The target is a fibronectin type-III domain-containing protein from Percomorphaceae.

Target sequence: MEKDSLAASQKQPPKNKPHNLTVVAMEGCHSFIILDWARPLKDDMVSYMVHSASYDDVLNNRWSSGHAIGTHLPLENLKPNSYYFKVQAKNVFGLGPISETLTYVTES

Starting nanobody, numbered sequentially along the chain: EVKLVESGGGLVQPGGSLRLSCAASGRTSNVLVLGWYRQTPGKQRDLVAGINTIGIMIYGDSVKGRFTISRDNTKNTVYLQMNSLKPEDTAVYYCAAIEDNLEEVPEIFYWGQGTQVTVSS

This is the structural model for those sequences.
């Protein structure tokens, strides 16, 4: 009967963080990945803020942010580097808790 | 909650070498990067070198090939070997620990007290 957007039905930001943040890398391509994660429990009607930083950016506390409607985000133009990713769910009332940080090292 | 204790600074002639040490203690399980920054009066702190939890090293452009960062895997101690020192390397050198912030996007930076390195004849 009721849809499973508990936080939205209670007029508050998402209450749970995304889980299982992983990178799907394309064989033979270092500059393109798909960042993928699991939807937070009971938050069906959320979008996501995806935060990324290269190693240089982390050292200077310079994070970039992007939107994702689903539970994956293509990322392009990666350079040989270490990258760090965090994701949080978002609804009309605000942002939910942030995921643990994923560290990804590009090949070579 | 991370405490950093630096040592090894001093006065050295151009072309000389110094080795800095930084011991990290306290709650270090969420530390992503240990590193060295330096600052001259009136300027912002610049990255010198960093080493992350899986051993990947990064260097500022002006020190590549001359400085080497390393860490003792049995303790949270990081070293900066500085070779071929130039007058331009004169600065206060700070050890930094960059902790993953589990509540917000920006990391939490912890700083040591700083150690002076002076390269002068």
């Amino acid at each position: 009967m009721e849809k499973d957007s508990l936080a939205a039905s209670q007029k508050q930001p998402p209450k749970n963080k995304p889980h299982n943040l992983t990178v799907v890398a394309m064989e033979g391509c270092h500059s393109f990945i798909i960042l993928d994660w699991a939807r937070p429990l009971k938050d069906d009607m959320v979008s996501y803020m995806v935060h990324s930083a290269s190693y240089d950016d982390v050292l200077n506390n310079r994070w970039s942010s992007g939107h994702a409607i689903g539970t994956h985000l293509p990322l392009e133009n990666l350079k040989p580097n270490s990258y760090y990713f965090k994701v949080q769910a978002k609804n009309v009332f605000g942002l939910g808790p942030i995921s643990e940080t994923l560290t990804y090292v590009t090949e070579s | 909650e991370v405490k950093l204790v630096e040592s090894g600074g001093g006065l050295v002639q151009p072309g000389g070498s110094l080795r800095l040490s930084c011991a990290a203690s306290g709650r270090t399980s969420n530390v992503l990067v240990l590193g060295w920054y330096r600052q001259t009066p009136g300027k912002q702190r610049d990255l010198v070198a960093g080493i992350n939890t899986i051993g990947i090293m990064i260097y500022g452009d002006s020190v590549k090939g001359r400085f080497t960062i390393s860490r003792d895997n049995t303790k949270n101690t990081v070293y900066l070997q500085m070779n071929s020192l130039k007058p331009e390397d004169t600065a206060v050198y700070y050890c930094a620990a960059i902790e993953d912030n589990l509540e917000e996007v920006p990391e939490i930076f912890y700083w040591g007290q700083g150690t002076q390195v002076t390269v002068s004849s």

All structures and binding effects described here are predicted by computation, and none has been measured in a laboratory.

## Round 1: I51L and V105I

Together, I51L in CDR2 and V105I in CDR3 are predicted to destabilize the complex relative to the starting design, which remains the parent. In the parent, the backbone of binder I51 hydrogen-bonds to target Y55, while binder V105 rests against target H51 and W63 and makes a backbone hydrogen bond to target K86. Both changes preserve hydrophobicity, so shape may matter, but the variant has no reliable pose to show where.

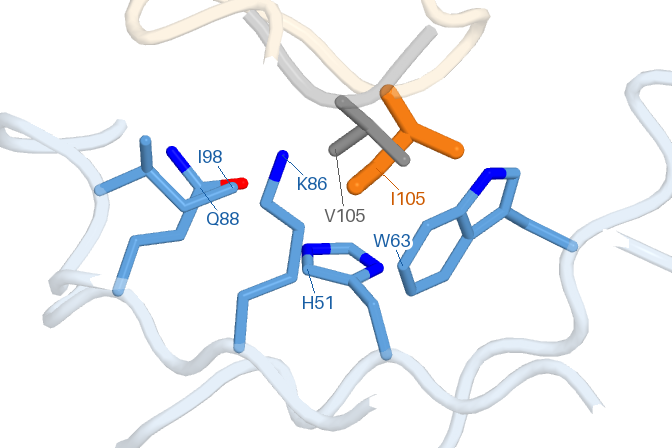
Binder V105I beside target H51, W63, K86, Q88 and I98, with the old side chain gray, the new one orange and target residues blue. These views use one predicted model apiece and draw its polar contacts as dashes; the discussion ignores those that don't recur across predictions.

## Round 2: G50M and I58H

The CDR2 pair G50M and I58H is predicted to destabilize the complex severely and is dropped. Binder G50 only grazes target Y55 in the parent, and binder I58 lies against target Y55 and L59. The variant cannot be placed with confidence. Methionine may crowd the site, or the more polar histidine may cover this hydrophobic patch poorly.

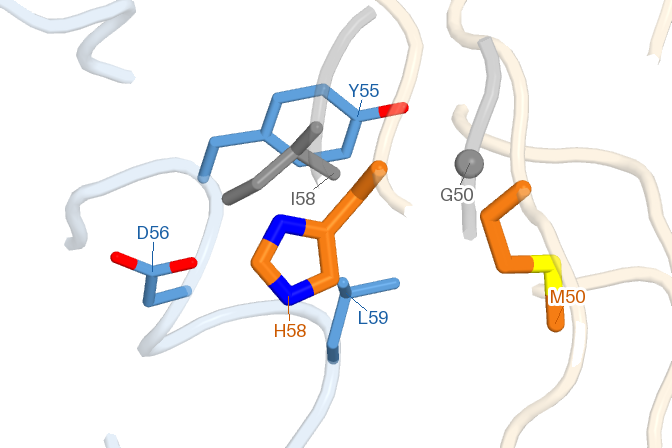
Binder G50M and I58H with target Y55, D56 and L59.

## Round 3: G50E

On its own, G50E is predicted to destabilize the complex strongly, so glycine stays. No dependable binding geometry emerges. A plausible reading is that the nanobody approaches target Y55 too closely here to accommodate a long, charged side chain.

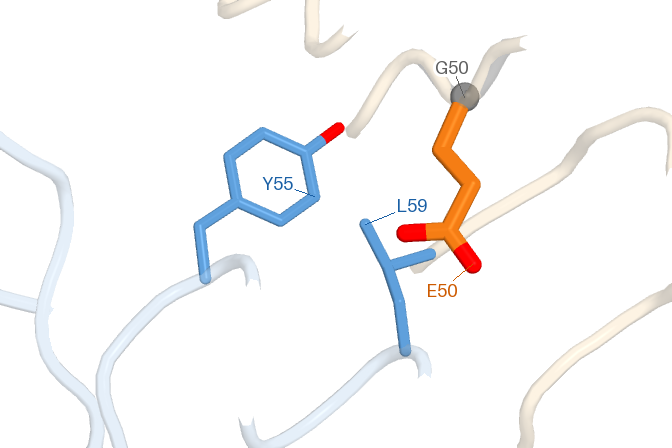
Binder G50E laid onto the parent's pose, near target Y55 and L59.

## Round 4: G50R

G50R is predicted to destabilize the complex by a wide margin and is set aside. The light touch on target Y55 again gives way to an uncertain pose. Since both charges fare badly at binder position 50, size is a likelier cause than the sign of the charge.

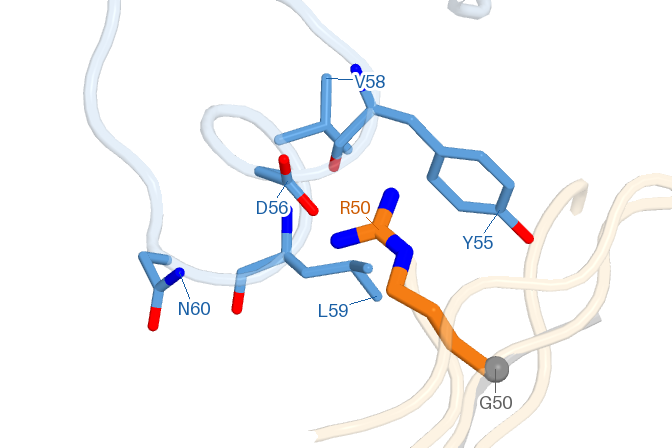
Binder G50R overlaid on the parent's pose, with target Y55, D56, V58, L59 and N60.

## Round 5: D100K and V105W

Combining D100K and V105W in CDR3 is predicted to destabilize the complex greatly, and the parent stands. Binder D100 forms a salt bridge with target K86 and a hydrogen bond with target T101. Lysine would bring like charges together, while tryptophan may not fit where valine meets target H51 and W63. The variant lacks a trustworthy pose, and the two effects cannot be separated.

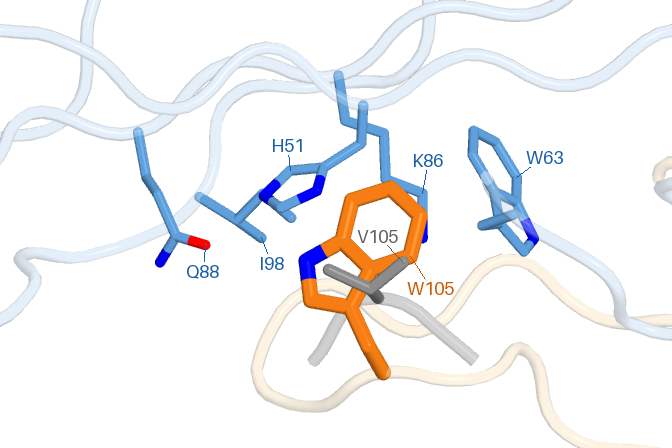
Binder V105W laid onto the parent's pose, among target H51, W63, K86, Q88 and I98.

## Round 6: E107N

The CDR3 change E107N is predicted to stabilize the complex, making this variant the parent. Binder E107 lies against target V58 and N61, bonding to target W63 and, through its backbone, to N61. Asparagine keeps only the backbone hydrogen bond. Elsewhere, binder D100 gains a hydrogen bond to the backbone of target T101, and binder L102 settles against target E100. The shorter, neutral residue may therefore help by letting the rest of the loop seat better.

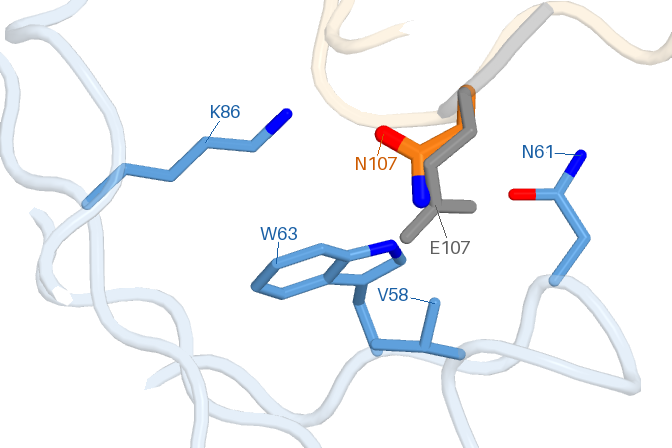
Binder E107N with target V58, N61, W63 and K86.

## Round 7: I98V

With I98V in CDR3, the predicted stability of the complex is essentially unchanged, and the parent keeps isoleucine. The smaller valine all but loses the contacts with target V58 and L59. New contacts, from binder V33 to target L59 and from binder I58 to target D56, may compensate.

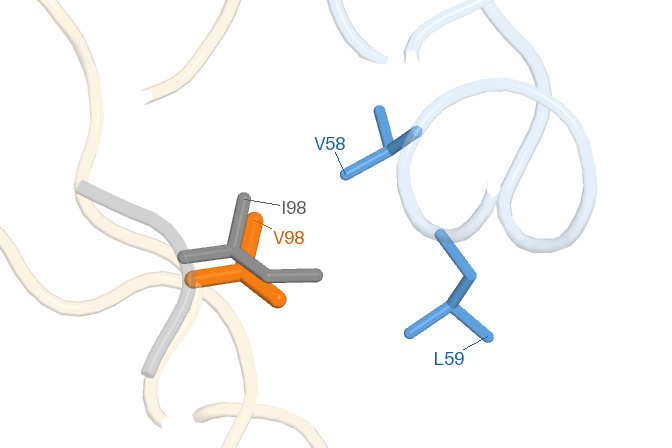
Binder I98V beside target V58 and L59.

## Round 8: I51P

I51P is predicted to destabilize the complex sharply and is not kept. Binder I51 holds target Y55 through a backbone hydrogen bond. Proline has no amide hydrogen and restricts the backbone, so it could disrupt that bond or reshape CDR2, though the variant's pose is too uncertain to confirm either.

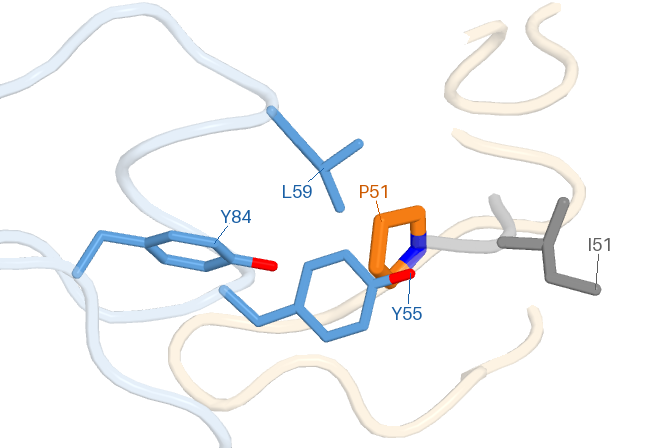
Binder I51P overlaid on the parent's pose, with target Y55, L59 and Y84.

## Round 9: N107F and F109P

The CDR3 changes N107F and F109P are together predicted to destabilize the complex, and neither is carried forward. Phenylalanine at 107 reaches target V58 and K86 but gives up the backbone bond to target N61. Binder F109 had covered target L59 and N61, whereas proline only skims N61. The two contacts gained in round 6 also disappear. New packing of binder V105 on target I98, and of binder P106 on target W63, apparently falls short of repaying these losses.

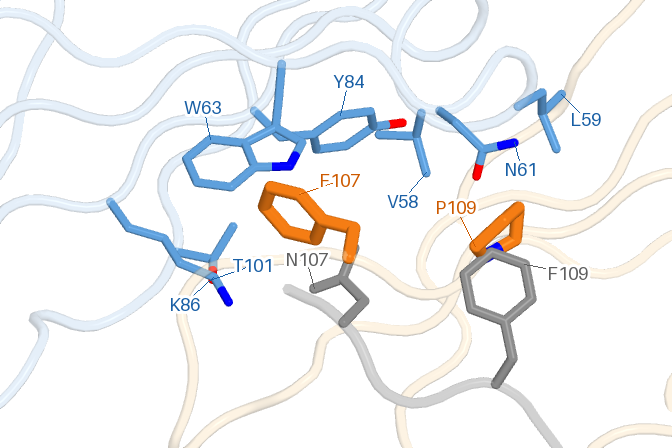
Binder N107F and F109P with target V58, L59, N61, W63, Y84, K86 and T101.

## Round 10: L102G and F109W

Pairing L102G with F109W is predicted to destabilize the complex substantially, leaving the parent in place. Tryptophan retains the contacts with target L59 and N61 and adds a hydrogen bond to N61, but glycine loses the contact with target E100. Backbone-mediated bonds from binder D100, V105 and N107 to target T101, K86 and N61, respectively, are lost, although binder L32 and E104 gain contacts. This suggests a rearranged CDR3, which either glycine's flexibility or tryptophan's bulk could cause.

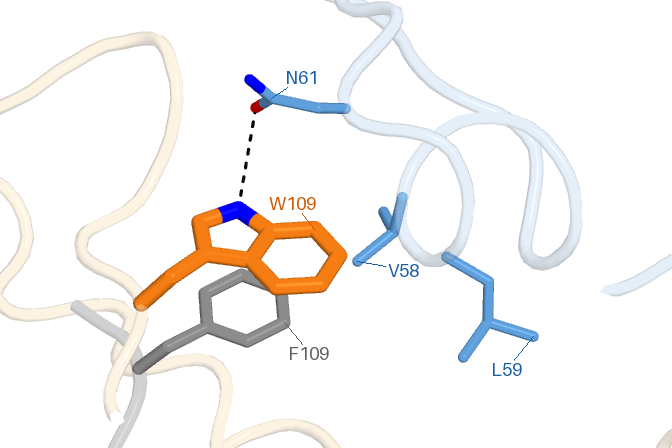
Binder F109W beside target V58, L59 and N61.

## Round 11: N52R and I98R

Introducing N52R and I98R is predicted to destabilize the complex heavily, and both are discarded. In the parent, binder N52 sits against target Y55, bonds to it through the backbone and also hydrogen-bonds to target Y84. Binder I98 contacts target V58 and L59. Long, charged arginines probably suit neither the polar fit among the tyrosines nor the hydrophobic helix surface, but there is no credible pose to check this against.

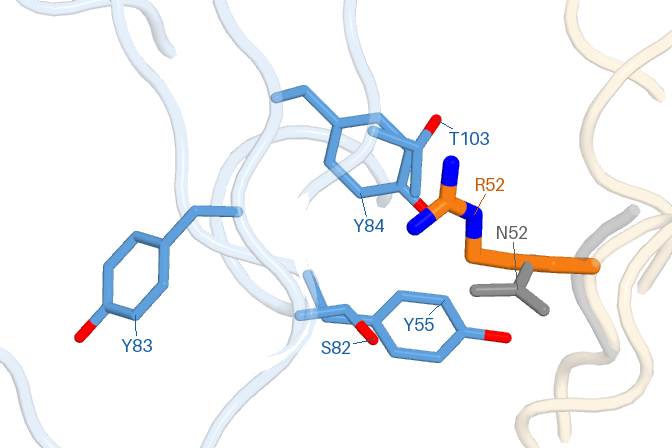
Binder N52R laid onto the parent's pose, near target Y55, S82, Y83, Y84 and T103.

## Round 12: D100K

D100K alone is predicted to destabilize the complex strongly, so the parent is retained. Aspartate pairs with target K86 and bonds to both the side chain and backbone of target T101. The lysine variant has no convincing placement, plausibly because of its length or repulsion from K86. This change could account for round 5 by itself, leaving the effect of V105W unresolved.

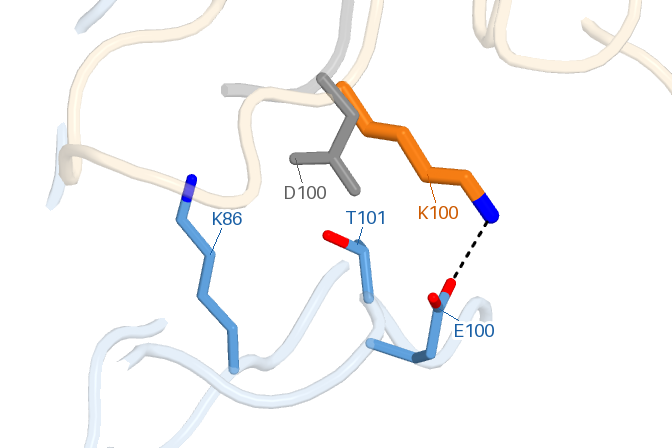
Binder D100K with target K86, E100 and T101.

## Round 13: P106L

P106L in CDR3 is predicted to stabilize the complex and joins E107N in the parent. Proline scarcely reaches target N61, while leucine packs against it. That added contact, perhaps helped by a freer backbone, seems to outweigh losing binder D100's bond to the target T101 backbone and binder L102's contact with target E100.

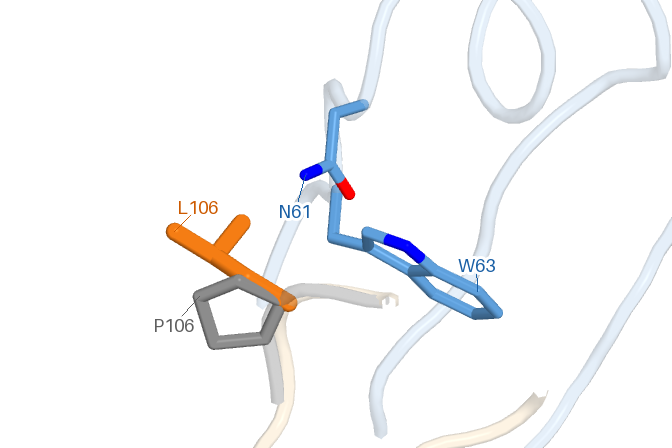
Binder P106L beside target N61 and W63.

## Round 14: G50L and N52Y

G50L with N52Y is predicted to destabilize the complex severely and goes no further. Both add bulk beside target Y55, and tyrosine replaces an asparagine that hydrogen-bonds to target Y55 and Y84. No reliable pose results. Crowding would fit the other substitutions at binder G50, but the share due to N52Y is unknown.

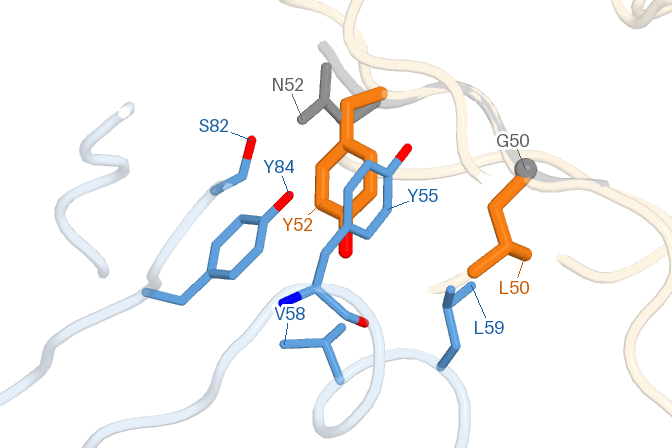
Binder G50L and N52Y overlaid on the parent's pose, with target Y55, V58, L59, S82 and Y84.

## Round 15: D100N and L106S

Together, D100N and L106S are predicted to destabilize the complex greatly, and the parent holds. Asparagine still bonds to target T101, but the salt bridge with target K86 becomes a hydrogen bond. Serine merely brushes target N61 and W63. Binder I98 loses target V58 and binder F109 loses target L59, while binder I54 gains contact with target V105 and binder V105 adds a backbone bond to target W63. Lost charge pairing and lost leucine packing are both possible causes.

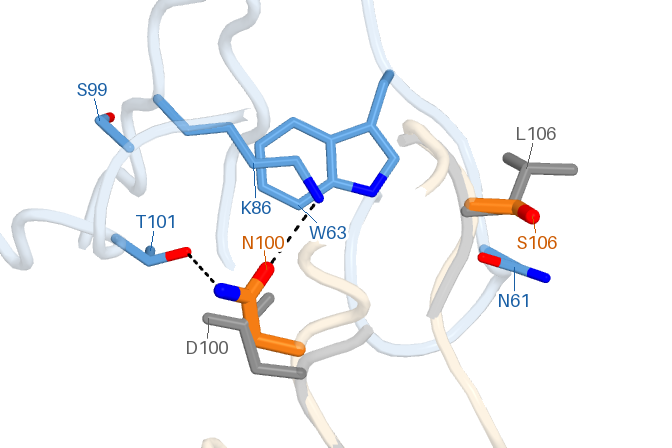
Binder D100N and L106S with target N61, W63, K86, S99 and T101.

## Round 16: I54A and D100S

I54A in CDR2 and D100S in CDR3 are jointly predicted to stabilize the complex, and both are kept. Binder position 54 stays marginal, grazing target V105 before and after. Serine keeps a hydrogen bond to target T101 without the salt bridge to K86, so that bridge appears dispensable here. Binder L32 gains packing on target Y84, binder N52 bonds to target S82, and the binder V105 backbone bonds to target W63. Binder I98 and F109 lose the same contacts as in round 15, so those losses alone do not explain that outcome. Smaller side chains may let the loops settle against the target's strands, but neither change can be credited separately.

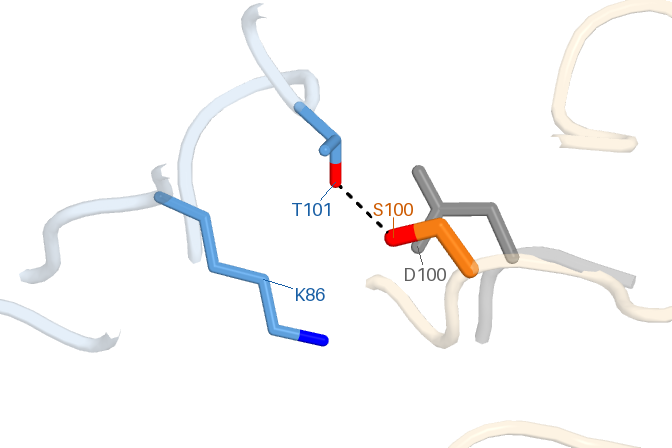
Binder D100S beside target K86 and T101.

## The best design and what the target favors

The round 16 variant, carrying I54A, D100S, P106L and E107N, is the best overall. Its complex is predicted to be far more stable than the starting one, with moderate confidence in the modelled interface.

Final sequence: EVKLVESGGGLVQPGGSLRLSCAASGRTSNVLVLGWYRQTPGKQRDLVAGINTAGIMIYGDSVKGRFTISRDNTKNTVYLQMNSLKPEDTAVYYCAAIESNLEEVLNIFYWGQGTQVTVSS

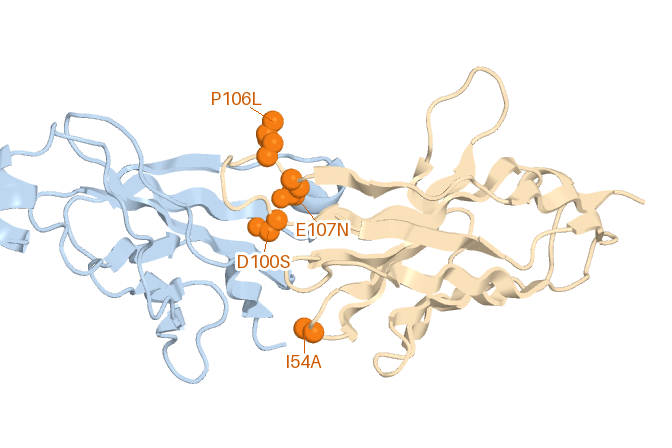
The whole final complex, with the target pale blue, the binder pale orange and side chains that differ from the start as orange spheres.

The predictions favor hydrophobic cover for the target's helical Y55 and L59, supplied by binder V33, L47, I56, I58 and I98, with valine tolerated at 98. Hydrogen bonds surround this patch: framework Y37 reaches the backbone of target L59, and the compact, polar binder N52 links target Y55, S82 and Y84. Glycine is preferred at binder position 50 over every larger residue tried.

In CDR3, the predictions favor valine at 105 against target H51 and W63, then leucine at 106, a short neutral amide at 107 and phenylalanine at 109 around target N61. Position 100 keeps a hydrogen bond to target T101 in every parent, through aspartate or, alongside alanine at 54, serine.

The clearest things to avoid in the binder are long or charged side chains at 50, proline at 51 and lysine at 100. Bulky residues at 52, histidine at 58, arginine at 98, glycine at 102, larger residues at 105, serine at 106 and replacements for F109 also appear in variants predicted to bind less well, but only in paired changes, so the case against each is weaker.